Engineer: A lysine sits on a helix of this bacterial toxin with a second lysine right beside it, and a nanobody is modelled against that face. Here are the sequences.

Target: MTKQMINYVTVPEFDKDFKTLSKKFRTLEKDFGHMKKYTIETFYEKGVPTTAFVPIEGFCGENYTSNKMRKFSCQSLKGRGSASGIRVIFIWEEETRKITFIEIYFKADQANENKERLQKFIKENFG

Starting nanobody: EVQLVESGGGLVQAGDSLRLSCTASGRTFLFDRMAWFRQAPGKEREFVSVIDRTDGSTDYADSVRGRFSISADSAKNTVYLQMNSLKPEDTAVYYCAVSSYSGVSLGTSPSQYGHWGQGTQVTVSS

This is the structural model for those sequences.
């Protein structure tokens, strides 16, 4: 396992979210790849500060941080730039350098993240 | 689940060209790196080429550099390996692989790839 690389995984519910949103936003897969490379990896690999995501209070522990991304550029939502309304919830695990994607949603459809989903994952994996 | 299907292998003569294809399905949004590896009888699986489909960057094993070319069609979740000026030493089973790892360096070790196709045989006769 390479120390500098990030391992990306998802929960099954995220996969459903992504499939549903991809029907509405046809560029989503490409935009998601760009977000991983130019936001997530820029922060965790290169140490470049970002305001695109912030920790979620109450959902962090010694070796993991839950994050909410609010600045996600979606080409299908032209004219909005990073204020697209797409939200991504993910957990960073420091020791294993793993990112688990928990939820992706469009703010107009859902005001806030599903904290039960996040709580369930944390309980099952970090105890 | 993730599935990888290779095609395009066959028997050719030294100096010929061959084009391999690999199509990925299932959870493709998670994998930005697609690679080719090969394994000759009695040898360990070795790196051939990789592409990061987000920025188009590529890398090649020295033994194939200048002869092989990797490309991707992201709309079809397909990667191609164009193999020119084939030599008998290119004879191997060629495997497609994808990785959910990413970072500043392209991954050239088999251990960095979590999903593999079943392989396609390439045989180059003299």
């Amino acid at each position: 396992m390479t120390k500098q690389m990030i391992n990306y995984v998802t929960v099954p519910e995220f996969d459903k979210d992504f499939k549903t949103l991809s029907k509405k936003f046809r560029t989503l897969e490409k935009d998601f790849g760009h977000m991983k490379k130019y936001t997530i990896e820029t922060f965790y690999e290169k140490g470049v500060p970002t305001t695109a995501f912030v920790p979620i209070e109450g959902f962090c522990g010694e070796n993991y941080t839950s994050n909410k991304m609010r600045k996600f550029s979606c080409q299908s939502l032209k004219g909005r730039g990073s204020a697209s309304g797409i939200r991504v919830i993910f957990i960073w695990e420091e020791e294993t350098r793993k990112i688990t994607f928990i939820e992706i949603y469009f703010k107009a459809d859902q005001a806030n993240e599903n904290k039960e989903r996040l709580q369930k994952f944390i309980k099952e994996n970090f105890g | 689940e993730v599935q990888l299907v290779e095609s395009g292998g066959g028997l050719v003569q030294a100096g010929d060209s061959l084009r391999l294809s690999c199509t990925a399905s299932g959870r493709t949004f998670l994998f930005d790196r697609m690679a080719w590896f090969r394994q000759a009888p009695g040898k360990e699986r070795e790196f051939v080429s990789v592409i990061d489909r987000t920025d188009g960057s590529t890398d090649y094993a020295d033994s194939v550099r200048g002869r092989f070319s990797i490309s991707a069609d992201s709309a079809k979740n397909t990667v191609y390996l164009q193999m020119n000026s084939l030599k008998p030493e290119d004879t191997a089973v060629y495997y497609c692989a994808v990785s959910s790892y990413s970072g500043v360096s392209l991954g050239t070790s088999p251990s960095q790839y979590g999903h593999w196709g079943q392989g396609t045989q390439v045989t180059v006769s003299s």

How does the starting design sit?

Analyst: Every structure and outcome here is computed, not measured. Numbering runs sequentially along each chain, without an antibody scheme. The lysines are target K36 and K37, which meet acidic side chains from the nanobody's CDR1 and CDR2 loops. CDR1 also rests on a patch rich in phenylalanine, while CDR3 pairs with the target backbone at I6 and Y8.

Engineer: What does F29Y+S100D do to the nanobody?

Analyst: It ranks about level with the start, which remains the running best. In CDR1, Y29 adds a hydrogen bond to target D15 but loses the packing F29 has against target T10 and F32. In CDR3, D100 keeps the backbone pairing with target Y8 but drops the serine's hydrogen bonds to N7 and the Y8 backbone. Gains and losses may cancel.

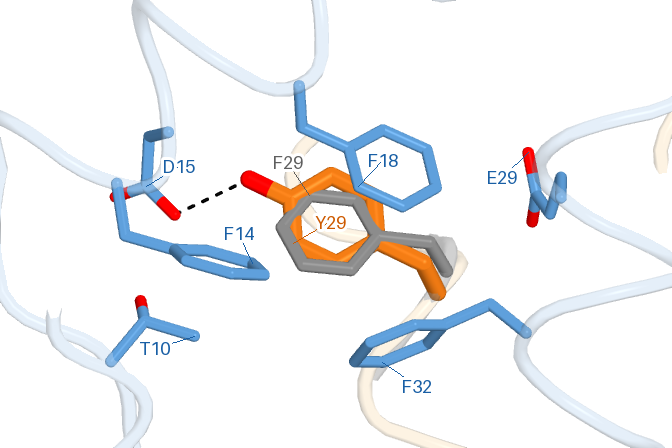
F29Y, old side chain gray and new one orange, with target F14, D15, F18 and F32 in blue. The close-ups each come from a single predicted structure, whose polar contacts are dashed; the text follows the consensus of the predictions, so the two can differ.

Engineer: And Y101L+G103N, in CDR3?

Analyst: This variant ranks higher and becomes the running best. L101 packs on target M5 and N7, as the tyrosine does. N103 also settles against M5, where the glycine only grazes target E41 and E45. Binder S102 gains contact with target I6, though its hydrogen bond to E41 goes, as does that of S100 to N7. A closer fit around the flexible, greasy methionine may help, but neither mutation can take sole credit.

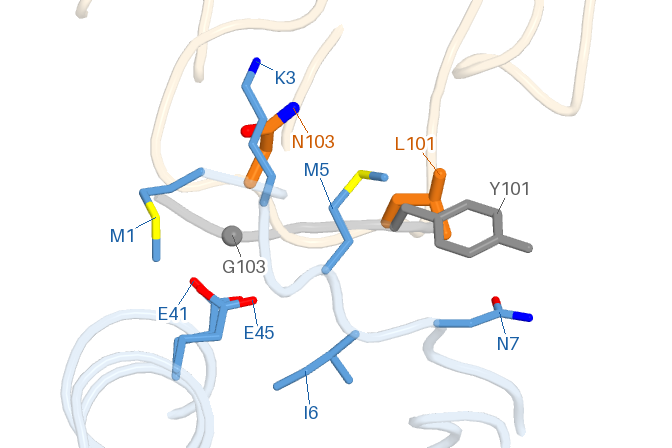
Y101L+G103N near target M5, I6, N7, E41 and E45.

Engineer: What about G107L, further along that loop?

Analyst: The calculation favors it, so it is carried forward. The glycine has no steady contact, and the leucine only brushes target M5. However, binder L106 now packs on M5, and S100 regains its hydrogen bond to target N7, while a few contacts elsewhere lapse. The benefit may be indirect, with leucine restricting the loop's shape.

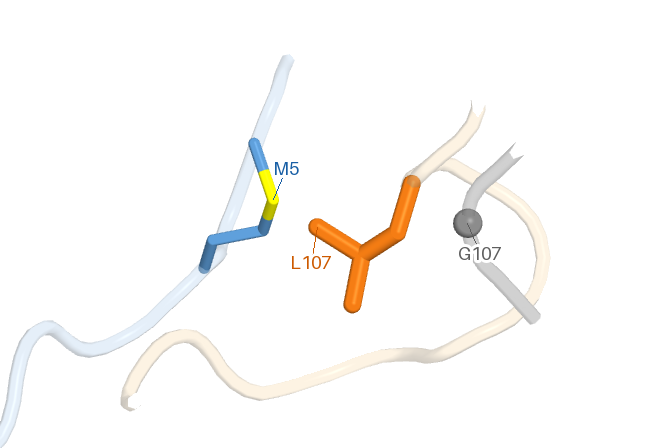
G107L beside target M5.

Engineer: How does D32R fare in CDR1?

Analyst: It ranks far lower. Binder D32 forms a salt bridge with target K36, whereas the arginine variant has no reliable placement on the target. A positive charge facing that lysine probably replaces attraction with repulsion.

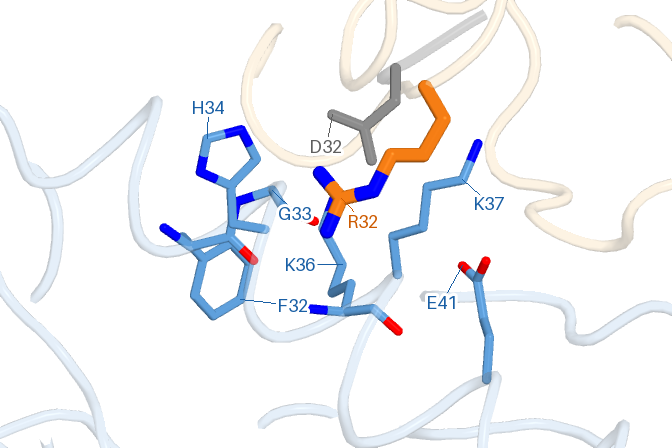
D32R laid onto the earlier design's pose, near target K36, K37 and E41.

Engineer: And L30Y, in the same loop?

Analyst: The calculation strongly disfavors it. L30 lies against the target strand at Y8, V9 and T10. Tyrosine keeps only T10 of those, and although its backbone bonds to target K36, binder F29 loses touch with target F32. The larger, rigid ring seems a poor fit for the leucine's space.

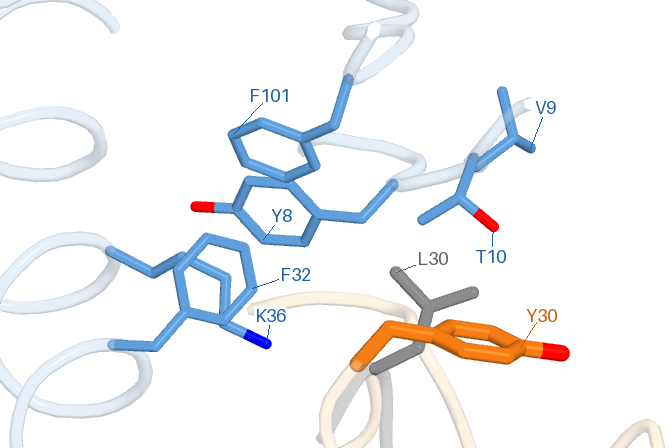
L30Y with target Y8, V9, T10, F32 and K36.

Engineer: What happens with F29I?

Analyst: That ranks lower than the running best. Isoleucine still reaches target F14, F18 and E29, but gives up packing on D15 and F32 and the backbone bond to E29. A shorter, branched side chain apparently fills this aromatic pocket less well than a ring.

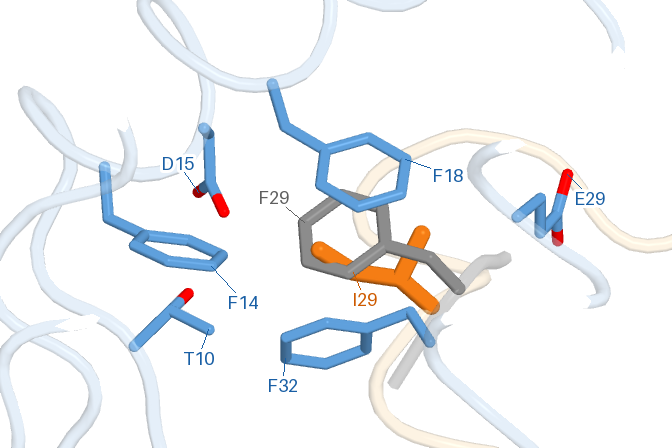
F29I among target F14, D15, F18, E29 and F32.

Engineer: How about S100E+S102E in CDR3?

Analyst: The pair is heavily disfavored, and no dependable pose emerges. Both serines pair with the target backbone, S100 at Y8 and S102 at I6, and their small hydroxyls add hydrogen bonds. Glutamates may crowd that seam, and position 102 lies by acidic target E41 and E45. Either mutation could be responsible.

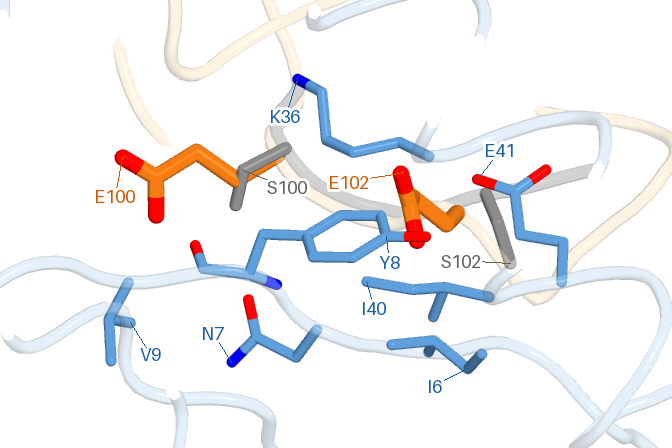
S100E+S102E laid onto the earlier design's pose, by target I6, N7, Y8 and E41.

Engineer: What does R33E do in CDR1?

Analyst: It ranks much lower. Binder R33 forms a salt bridge with target E41 while sitting near the like charge of K37. Glutamate might seem to suit that lysine, yet it holds no steady contact, and packing by binder L30, S100 and L106 thins out. The bridge to E41 appears to outweigh the nearby repulsion.

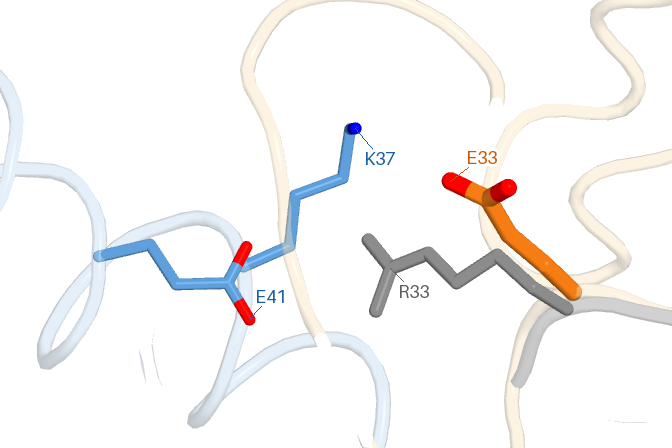
R33E with target K37 and E41.

Engineer: And D55P, in CDR2?

Analyst: The ranking is essentially unchanged, and the running best stands. Proline gives up the salt bridge to target K37 and only skims K37 and Y38, while the backbone of binder T54 gains a hydrogen bond to K37. With binder D52 still pairing with that lysine, this bridge looks dispensable.

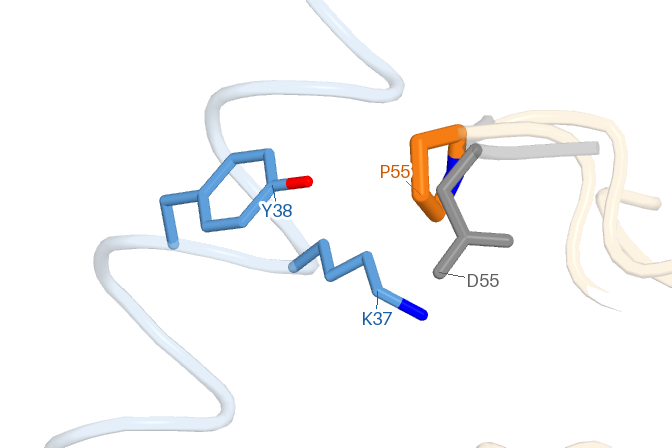
D55P near target K37 and Y38.

Engineer: What comes of R27Y+L107R?

Analyst: That variant falls far lower in the ranking and cannot be placed with confidence. In CDR1, R27 has a salt bridge with target D15 and a hydrogen bond to T10, and tyrosine cannot supply the charge. In CDR3, arginine puts a charge where leucine brushes target M5. Both are plausible costs, and they can't be separated here.

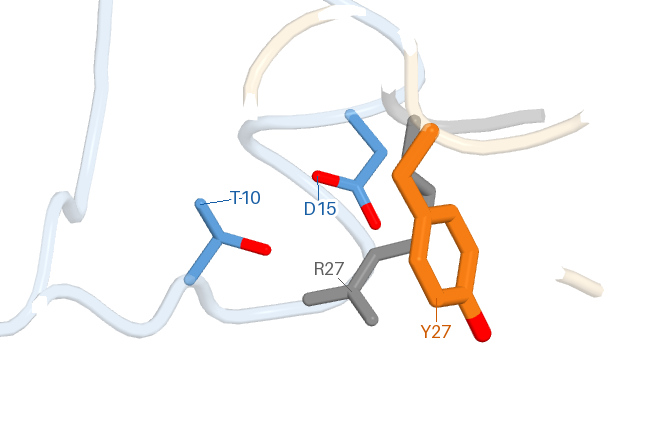
R27Y laid onto the earlier design's pose, with target T10 and D15.

Engineer: And R27S+S100G?

Analyst: It is disfavored by the calculation. S27 makes no lasting contact, probably being too short for target T10 and D15. G100 keeps the backbone pairing with target Y8 but has no hydroxyl for the other hydrogen bonds. Binder L30 picks up target F101, which evidently doesn't compensate.

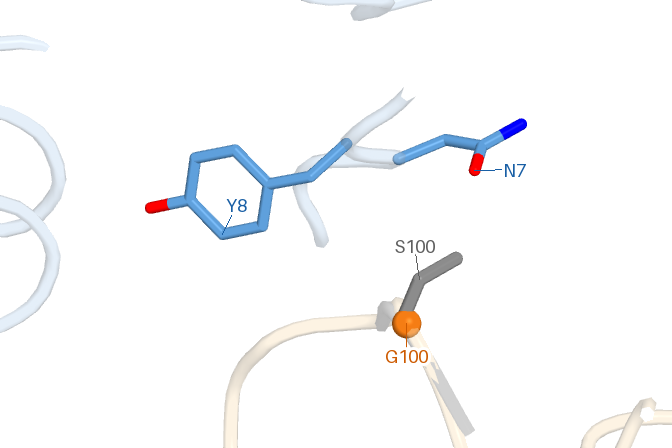
S100G beside target N7 and Y8.

Engineer: How does R33S+L101Y compare?

Analyst: It ranks far below the running best. S33 loses the bridge to target E41. The restored Y101 packs on target M5, E41 and E45 and hydrogen-bonds to E45, but leaves N7. Despite those new contacts, the result resembles R33E, which suggests that losing the arginine matters, though the tyrosine may contribute.

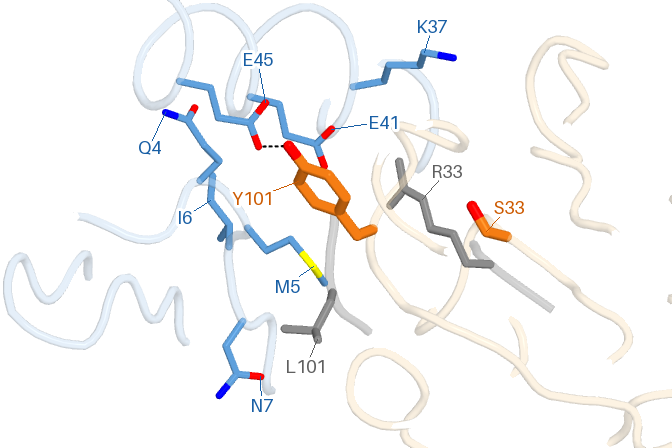
R33S+L101Y with target M5, N7, K37, E41 and E45.

Engineer: What about T28Y, in CDR1?

Analyst: The calculation disfavors it. Threonine hydrogen-bonds to target E29, while tyrosine merely leans on it, and the backbone bond from binder F29 to that glutamate also disappears. A short polar side chain seems the better partner for the carboxylate.

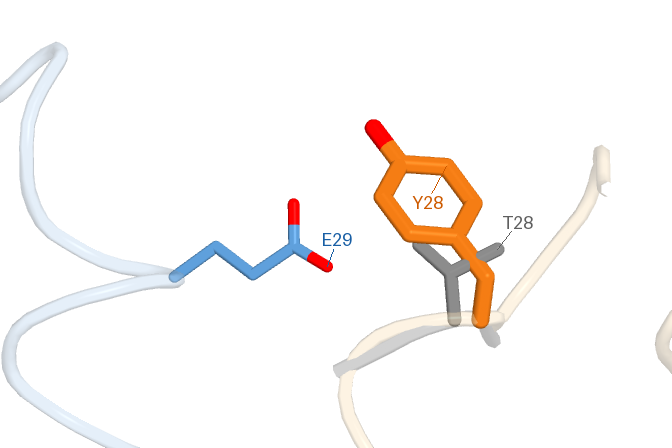
T28Y against target E29.

Engineer: And T54S+G114A?

Analyst: This one ranks higher and takes over as the running best. In CDR2, T54 packs on target K37, whereas the smaller serine lies against target G33, where the lack of a side chain allows a close approach. Position 114, in CDR3, has no steady contact as glycine or alanine. Alanine might stiffen the loop, but the contacts don't settle which mutation helps.

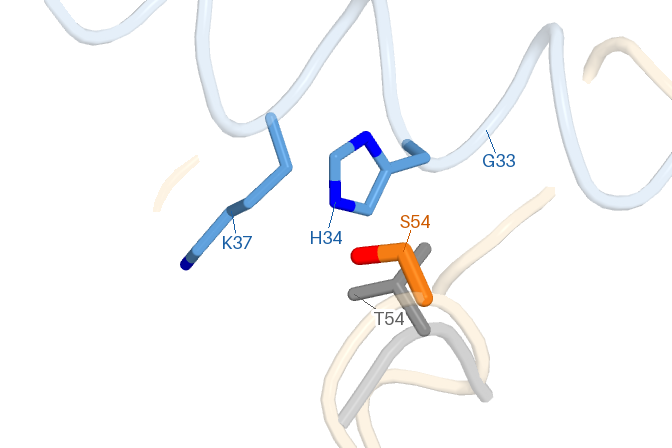
T54S with target G33, H34 and K37.

Engineer: What does F29L+L101F give?

Analyst: A much lower rank. L29 keeps target F14, F18 and F32 but loses T10, D15, E29 and the backbone bonds to E29 and K36. Binder T28 and R53 also let go of target E29. Binder F101 touches target M5 and N7, as leucine does. Given F29I, I suspect the missing ring at 29, though this pair doesn't isolate it.

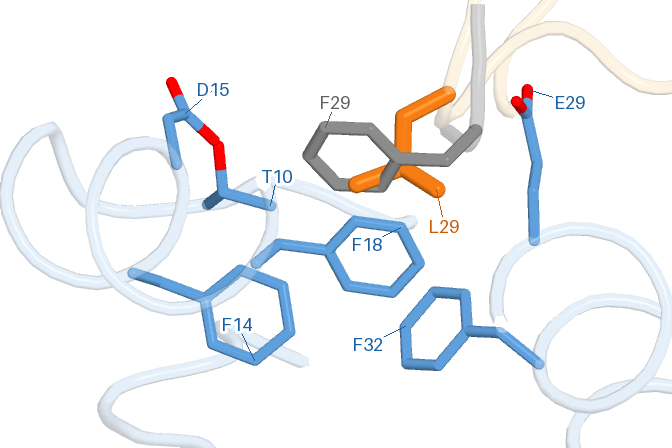
F29L among target T10, F14, D15, F18, E29 and F32.

Engineer: And D52K+N103G?

Analyst: It is strongly disfavored. In CDR2, lysine removes the D52 salt bridge to target K37 and probably repels it. G103 trades faint contact with target M5 and E45 for faint contact with E41, and CDR1 loses hydrogen bonds to target E29. The charge reversal is the likelier cause, but the glycine may share in it.

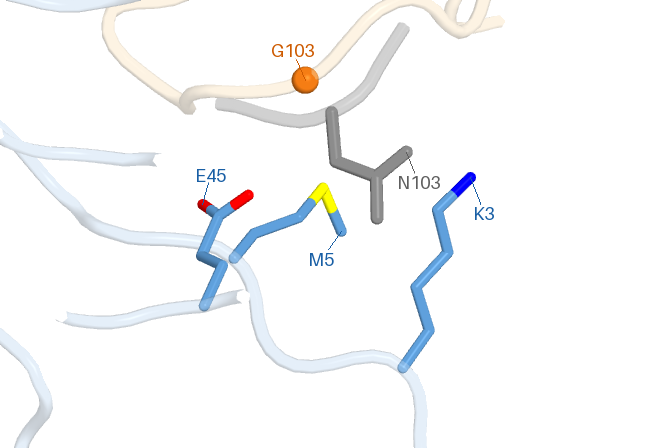
N103G near target K3, M5 and E45.

Engineer: How does D52S+S57D fare, both in CDR2?

Analyst: It ranks far lower. S52 loses the bridge to target K37, and D57, like the serine it replaces, makes no steady contact. The binder's D32 bridge to target K36 and R27 bond to T10 go too. An acid nearby apparently cannot stand in for one at 52.

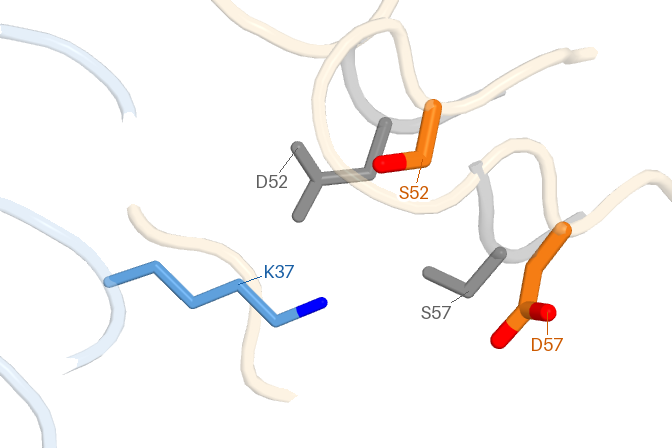
D52S+S57D with target K37.

Engineer: So which design comes out on top?

Analyst: The one carrying Y101L+G103N+G107L+T54S+G114A. It ranks far higher than the start, with a moderately confident predicted interface. Whether it really binds is unknown.

Its sequence: EVQLVESGGGLVQAGDSLRLSCTASGRTFLFDRMAWFRQAPGKEREFVSVIDRSDGSTDYADSVRGRFSISADSAKNTVYLQMNSLKPEDTAVYYCAVSSLSNVSLLTSPSQYAHWGQGTQVTVSS

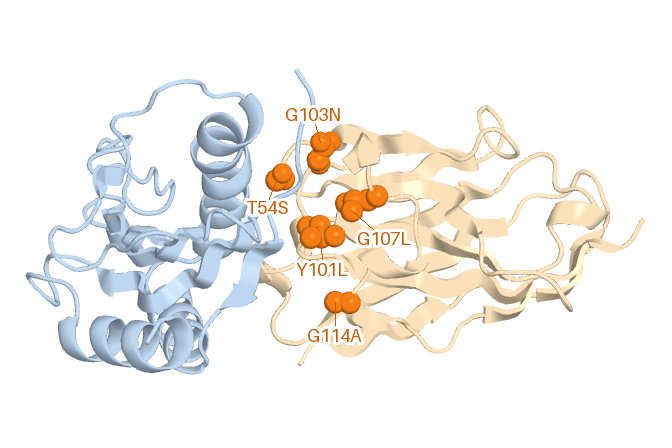
The final complex, target pale blue and binder pale orange, with side chains that differ from the start as orange spheres.

Engineer: What does this target want from a binder?

Analyst: The predictions favor an aromatic ring at binder 29, against target F14, F18 and F32, with leucine at 30 along the strand and threonine at 28 for target E29. They favor matched charges, with binder D32 facing K36, D52 facing K37, R33 facing E41 and R27 facing D15. The evidence for 27 and 52 comes only from paired mutations, and the acid at 55 appears optional.

In CDR3, they favor serines at 100 and 102 along the target backbone, and L101, N103 and L107 around target M5. Serine at 54 and alanine at 114 are favored as a pair. They disfavor reversing the charge at 32 or 33, tyrosine at 28 or 30, an aliphatic side chain at 29, and glutamates together at 100 and 102.